The binding site on this DUF1488 domain-containing protein from Pandoraea poses a mixed chemical problem. Acidic side chains are scattered among arginines and hydrophobic patches, and any charge that a binder covers must be compensated for the water it loses. Here we compare variants of a nanobody against that surface. Every structure, and every gain, loss or tie, is a computational estimate rather than a measurement.

Target sequence: MQIEFPDHRPVFNYEDLTIEFAVVVNGRPIDCAVSAEALEDHFGAHSARADDLLHAFEHGRTDIEALTKQYLSMGLSGPVLLRSGHFRWVREAKRQEARR

Starting nanobody: EVQLVESGGGLVQAGGSLRLFCAASGFTFSNYEMAWLRQAPGKRREWVAMITIRGRTYYADSVKDRFTISRDNAKNTVSLQMNSLKPEDTAIYFCAARREPPDGTGLFDRHWGQGTQVTVSS

The predicted pose of the binder on its target:
Amino acid sequence: MQIEFPDHRPVFNYEDLTIEFAVVVNGRPIDCAVSAEALEDHFGAHSARADDLLHAFEHGRTDIEALTKQYLSMGLSGPVLLRSGHFRWVREAKRQEARR
Amino acid sequence: EVQLVESGGGLVQAGGSLRLFCAASGFTFSNYEMAWLRQAPGKRREWVAMITIRGRTYYADSVKDRFTISRDNAKNTVSLQMNSLKPEDTAIYFCAARREPPDGTGLFDRHWGQGTQVTVSS
């Protein structure tokens, strides 16, 4: 499975209150987004304003893309929406791994 | 069958209040984020208020402190209390539902209502 993250600008979705970003799986684009709640909770967004969410996304882009890759590598398909719970789960897994 | 049915729209004078209701059926309501969006004439449909499955709320700056979103998981309803209404609040208001997967393994899922008209006269 080949997962790529094109270097495209993220887009604020005014309907969903999300930041959309580009992901390509085996040459096919997959709809991917991260919620405002996740950006506030984990990446320092000051508000749900588009500017604050876009800034927080760029700050956390590496971690967001890594989680997306992990998620898709589990064989899941279709649209991906990353929420605050997804990032809490990743932090807990890393904490348990560090205890080994 | 998934249904979202809005009600409570109408004509109101500036400074007045309305309460919108959205009745949901056909899905596990408590697993969905709920939102109100609006579309004014000639404008894009935009979020107005959102409430997460845990009850955290978000408001667009244009309605903050005037509108209150709430949910009742026992009745499968979400409501929008709209106070201090202005002519620029005139729009079709849509109820929307968005699923939150329990551990990050689910698919993204969205549902839309048909909309209810709110008209605020000056």

Numbering is sequential along each chain. At the start, the nanobody's framework lies against target Y14, E15 and L17, CDR2 faces target E37, E40 and D41, and CDR3 reaches target D16, P79, L81 and R83. Each mutant is built on the best sequence so far, the working design.

## E100->Q/R110->N

Grafting E100->Q/R110->N onto the starting nanobody is predicted to loosen its grip sharply. These CDR3 residues form salt bridges, E100 with target R83 and R110 with target D16. With neutral amides in their place, the nanobody cannot be positioned reliably. Lost charge pairing is a likely cause, though the two effects cannot be separated.

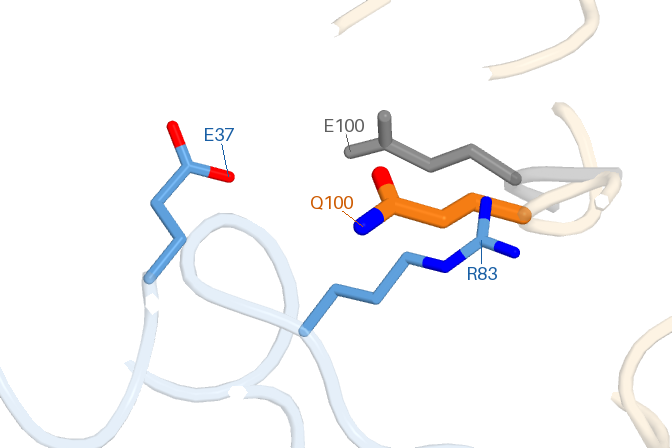
E100->Q laid onto the earlier pose near target E37 and R83, with the old side chain gray, the new one orange and target residues blue. Here and below, any dashes link polar atoms that lie close in one sampled model; the text counts only contacts that most of the models share.

## R98->N

According to the structural model, R98->N greatly decreases binding. In CDR3, R98 rests against target D16 and hydrogen-bonds to its backbone, despite the nearby positive charge of target R83. Asparagine is probably too short to substitute, although the mutant has no dependable pose to confirm this.

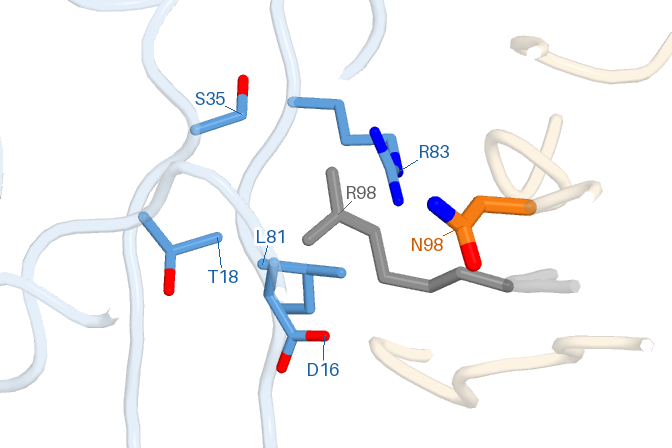
R98->N near target D16, L81 and R83.

## R54->W/R98->N

If the nanobody acquires R54->W/R98->N, the complex is expected to be far less stable. Replacing R54 in CDR2 removes a possible repulsion with target R88, but the arginine that holds target D16 goes too. The pose is again uncertain, and tryptophan offers no rescue.

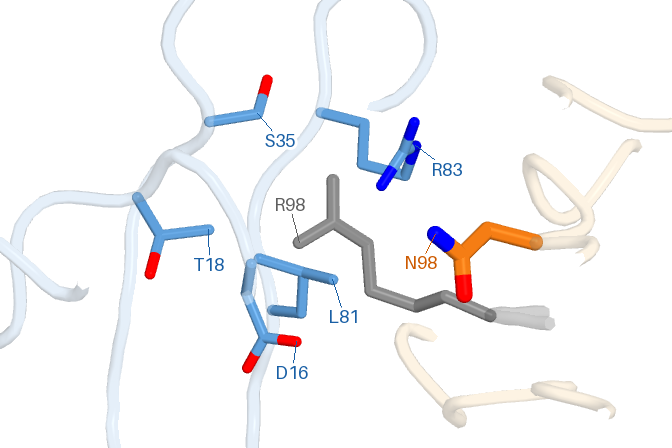
The R98->N mutation of the pair, near target D16, L81 and R83.

## E100->R

The E100->R variant, set against the working design, is a much weaker predicted binder. The acid that pairs with target R83 becomes a positive charge, which may repel it. No convincing pose emerges, so the starting sequence stays.

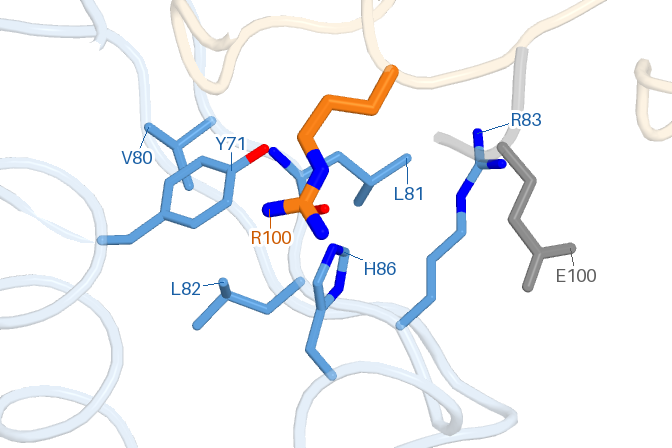
E100->R laid onto the earlier pose near target Y71, R83 and H86.

## P101->S/G104->P

Adding P101->S/G104->P greatly improves the modelled grip. Neither original CDR3 residue holds a steady contact. Now P104 nestles among target Y71, L76, V80, L82 and H86 and forms a backbone-to-backbone hydrogen bond with target L81. The nanobody's S101 and P102 both gain backbone hydrogen bonds to target H86.

Proline plausibly fills a hydrophobic hollow while stiffening the loop, though serine may share the credit. Both mutations enter the working design.

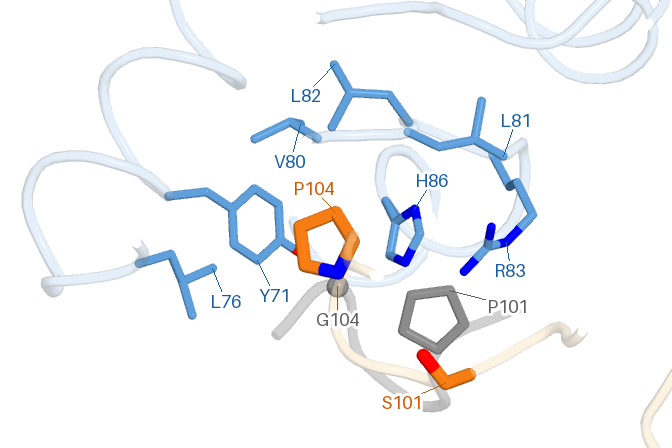
P101->S/G104->P beside target Y71, L76, V80, L81, L82 and H86.

## R110->D

In the model, R110->D decreases binding severely. R110 makes a salt bridge with target D16 and a hydrogen bond to the backbone of target E15. Aspartate would bring negative charge to this acidic loop, which may explain why the mutant finds no reliable placement.

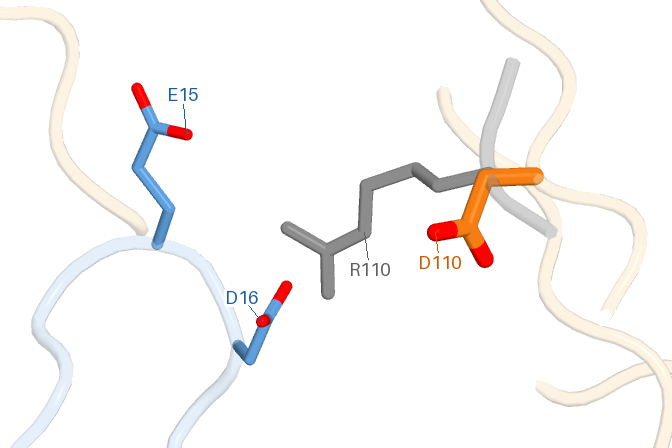
R110->D beside target E15 and D16.

## R56->K/L107->P

With R56->K/L107->P, the complex is predicted to be less stable. In CDR2, lysine keeps the salt bridges to target E40 and D41 but stops leaning on E37. In CDR3, proline gives up leucine's contacts with target D31, P79 and L81. Nearby, F108 gains target V80 while P104 loses target L76. Reduced packing at either mutated position could be responsible.

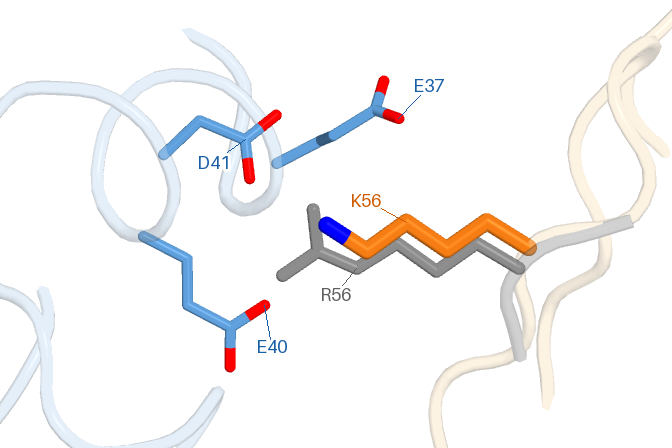
R56->K facing target E37, E40 and D41.

## P104->L

Compared with the working design, P104->L is computed to be a far weaker binder. Leucine still touches target Y71, L76 and H86, but loses V80, L82 and the backbone bond to L81. The nanobody's L107 and W112 also let go of target D31 and E15, respectively. Hydrophobicity alone seems insufficient here.

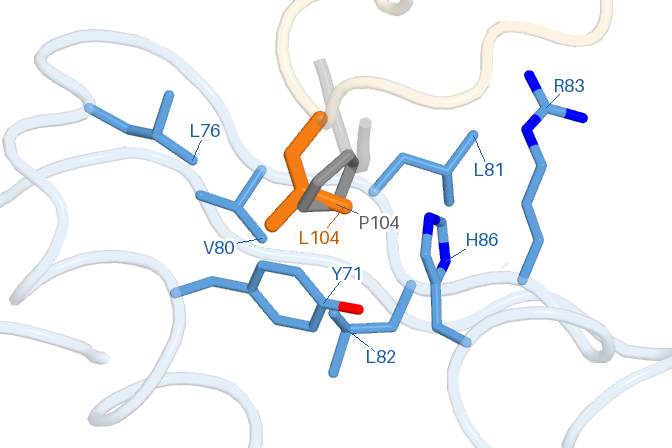
P104->L among target Y71, L76, L81 and H86.

## T52->L

Grafting T52->L onto the working design improves its predicted grip. This CDR2 threonine only grazes target E37, whereas leucine settles against it. Even glutamate has a nonpolar stretch below its charged tip, and the longer side chain may exploit that. The mutation is kept.

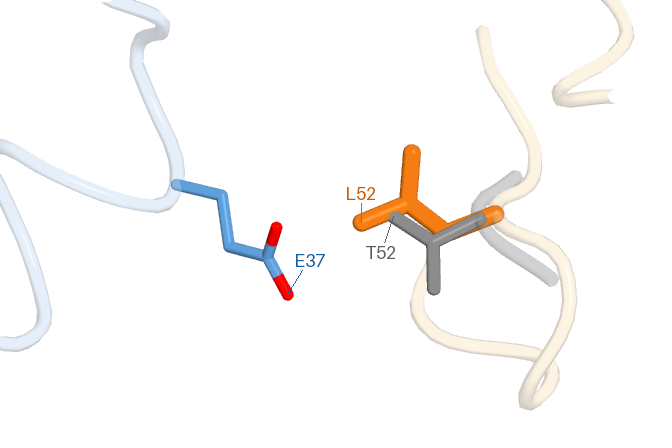
T52->L beside target E37.

## F108->R

According to the model, F108->R increases binding. Phenylalanine at this CDR3 position lies against target P79. Arginine preserves that contact, adds packing against target D31, and forms salt bridges with target E20 and D31. The new charge pairing appears to outweigh two losses: R98's hydrogen bond to the backbone of target D16, and T105's contact with target L76. R108 is carried forward.

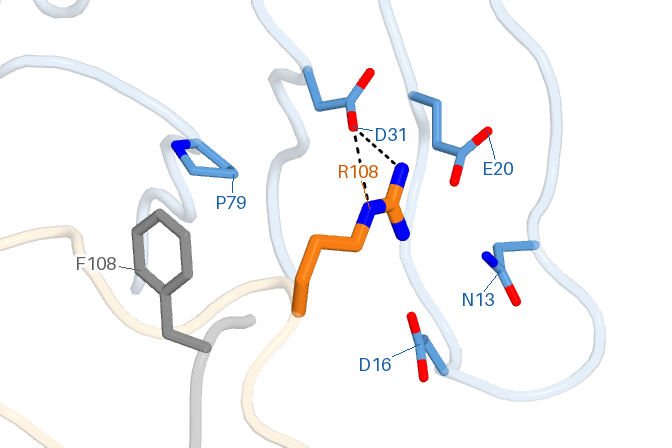
F108->R near target E20, D31 and P79, with the old binder laid onto the new pose.

## P102->M

Should the nanobody acquire P102->M, the complex is expected to be about as stable as before. Either CDR3 residue makes the backbone hydrogen bond to target H86, which suggests that the side chain matters little. Methionine adds no contact, and P104 loses touch with target L82. The working design retains proline.

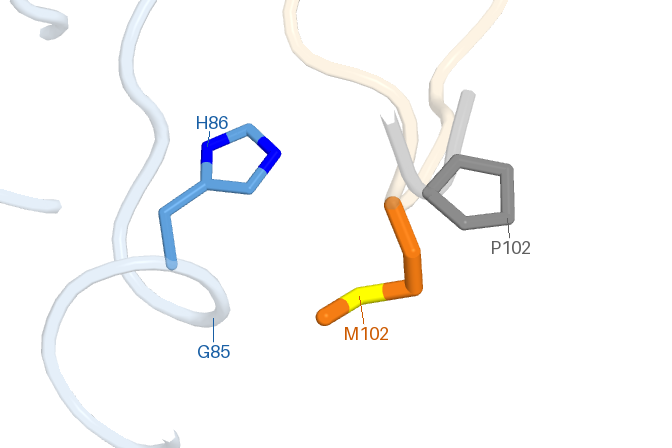
P102->M beside target G85 and H86.

## P104->W

The P104->W variant is predicted to bind far more weakly than the working design. Tryptophan contacts target Y71, V80 and H86, but forfeits L76, L82 and the backbone bond to L81. Framework R45 also stops packing against target E15. The bulky ring may keep the loop from seating against the target's strand.

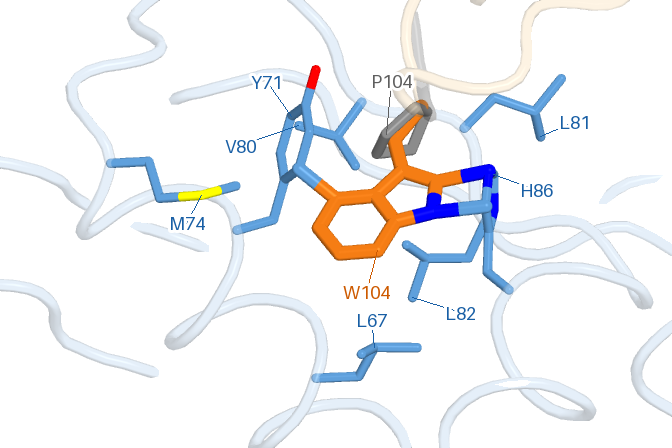
P104->W among target Y71, V80, L81, L82 and H86.

## M50->R

Introducing M50->R leaves the modelled grip essentially unchanged. At this CDR2 position, arginine keeps methionine's contact with target L17, reaches target D16 and hydrogen-bonds to the backbone of target E15. Other contacts form too, including one between framework W47 and target A48. However, R56 releases target E37, and R110 loses its own bond to target E15. The exchanges seem to cancel, and M50 stays.

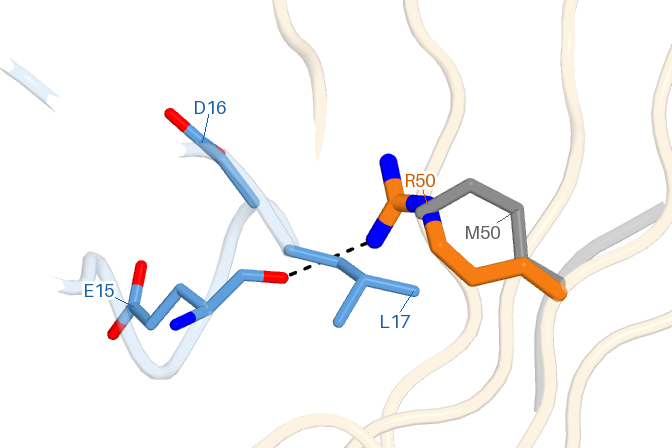
M50->R beside target E15, D16 and L17.

## R99->S

The model indicates that R99->S decreases binding. This CDR3 position keeps its backbone hydrogen bond to target R83, so its own contacts do not explain the drop. The effect may be indirect: L107 loses target C32 and A33, and R56 loses packing against target E37, although R98 regains its bond to the backbone of target D16.

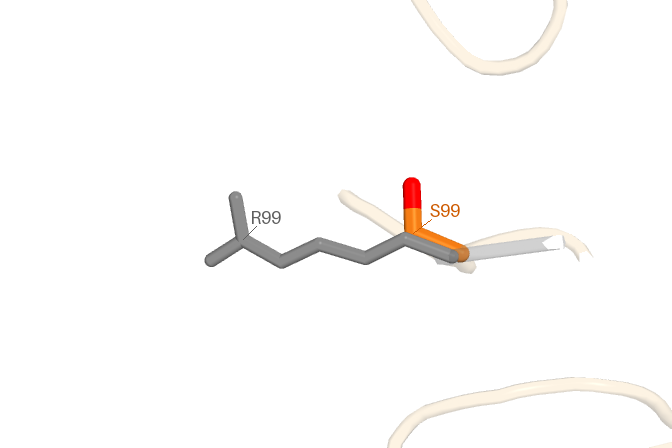
R99->S, with no target residue close enough to be drawn.

## R98->D/R108->L

With R98->D/R108->L, the computed complex is much less stable. Aspartate abandons R98's salt bridge to target D16 and its contact with target L81, merely brushing target R83. Leucine drops R108's contacts with target E20, D31 and P79 and only skims D16. R56 also disengages from target E37. Removing positive charge opposite these acids is the likely problem, though each mutation's share is unknown.

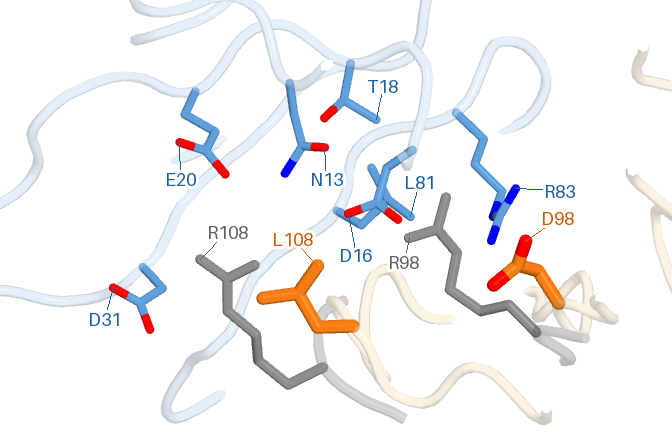
R98->D/R108->L near target D16, E20, D31, L81 and R83.

## P104->M

Set against the working design, P104->M is a weaker predicted binder. Methionine keeps target Y71, L82 and H86, trades L76 for L67 and V80, and preserves the backbone bond to L81. That bond may be why it suffers less than leucine or tryptophan. Still, L107 loses target C32 and R110 loses its bond to target E15, suggesting that proline helps shape the wider loop.

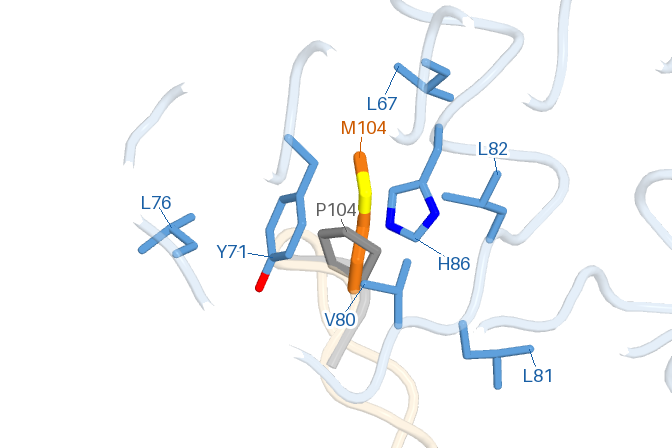
P104->M among target L67, Y71, V80, L81, L82 and H86.

## R110->M

Placing R110->M in the working design greatly loosens its predicted grip. Methionine touches target D16 but cannot replace the salt bridge to it or the hydrogen bond to target E15. Other CDR3 contacts shift, with G106 gaining a backbone bond to target P79 and L107 losing target D31. As with aspartate, the result points to a need for positive charge here.

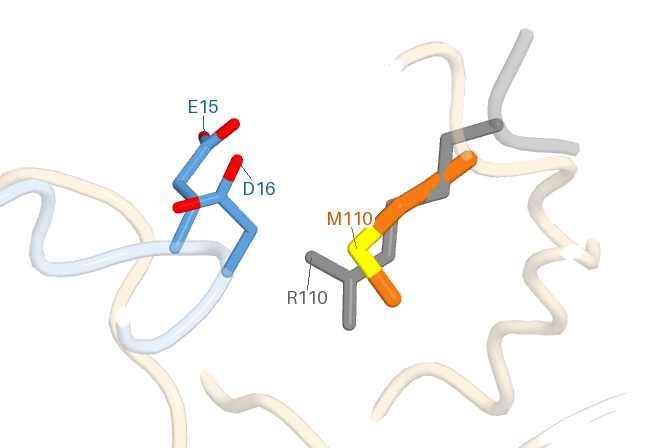
R110->M beside target E15 and D16.

## What this target wants

The best design carries T52->L/P101->S/G104->P/F108->R. It is predicted to bind far better than the start, with a confidently modelled interface.

Final nanobody: EVQLVESGGGLVQAGGSLRLFCAASGFTFSNYEMAWLRQAPGKRREWVAMILIRGRTYYADSVKDRFTISRDNAKNTVSLQMNSLKPEDTAIYFCAARRESPDPTGLRDRHWGQGTQVTVSS

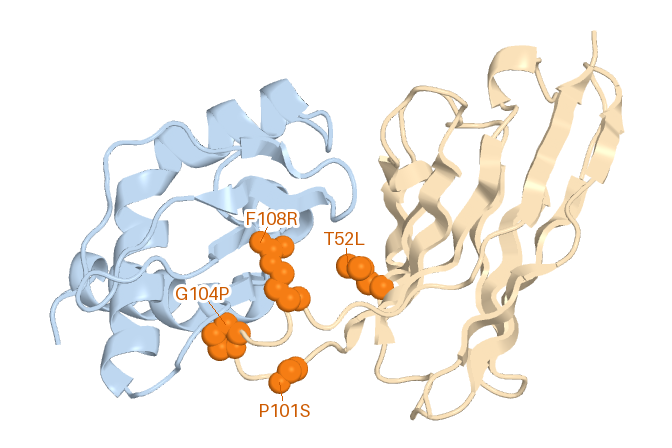
The whole final complex, with the target pale blue, the nanobody pale orange and side chains that differ from the start as orange spheres.

The predictions favor arginines opposite the target's acids: R98 and R110 at target D16, R108 at target E20 and D31, and R56 at target E37, E40 and D41. They also favor a compact, rigid P104, introduced alongside S101, that fits beside target Y71 and H86 while its backbone pairs with target L81. Leucine suits nanobody position 52, against target E37, and L107 covers target P79 and L81. The nanobody's W47 and Y58 add aromatic packing around target L17, though neither is varied here.

Positions 50 and 102 each tolerate the one substitution tried. The predictions argue against removing the positive charge at 98 or 110, reversing the charge at 100, shortening R99 to serine, or putting a larger hydrophobic side chain in place of P104.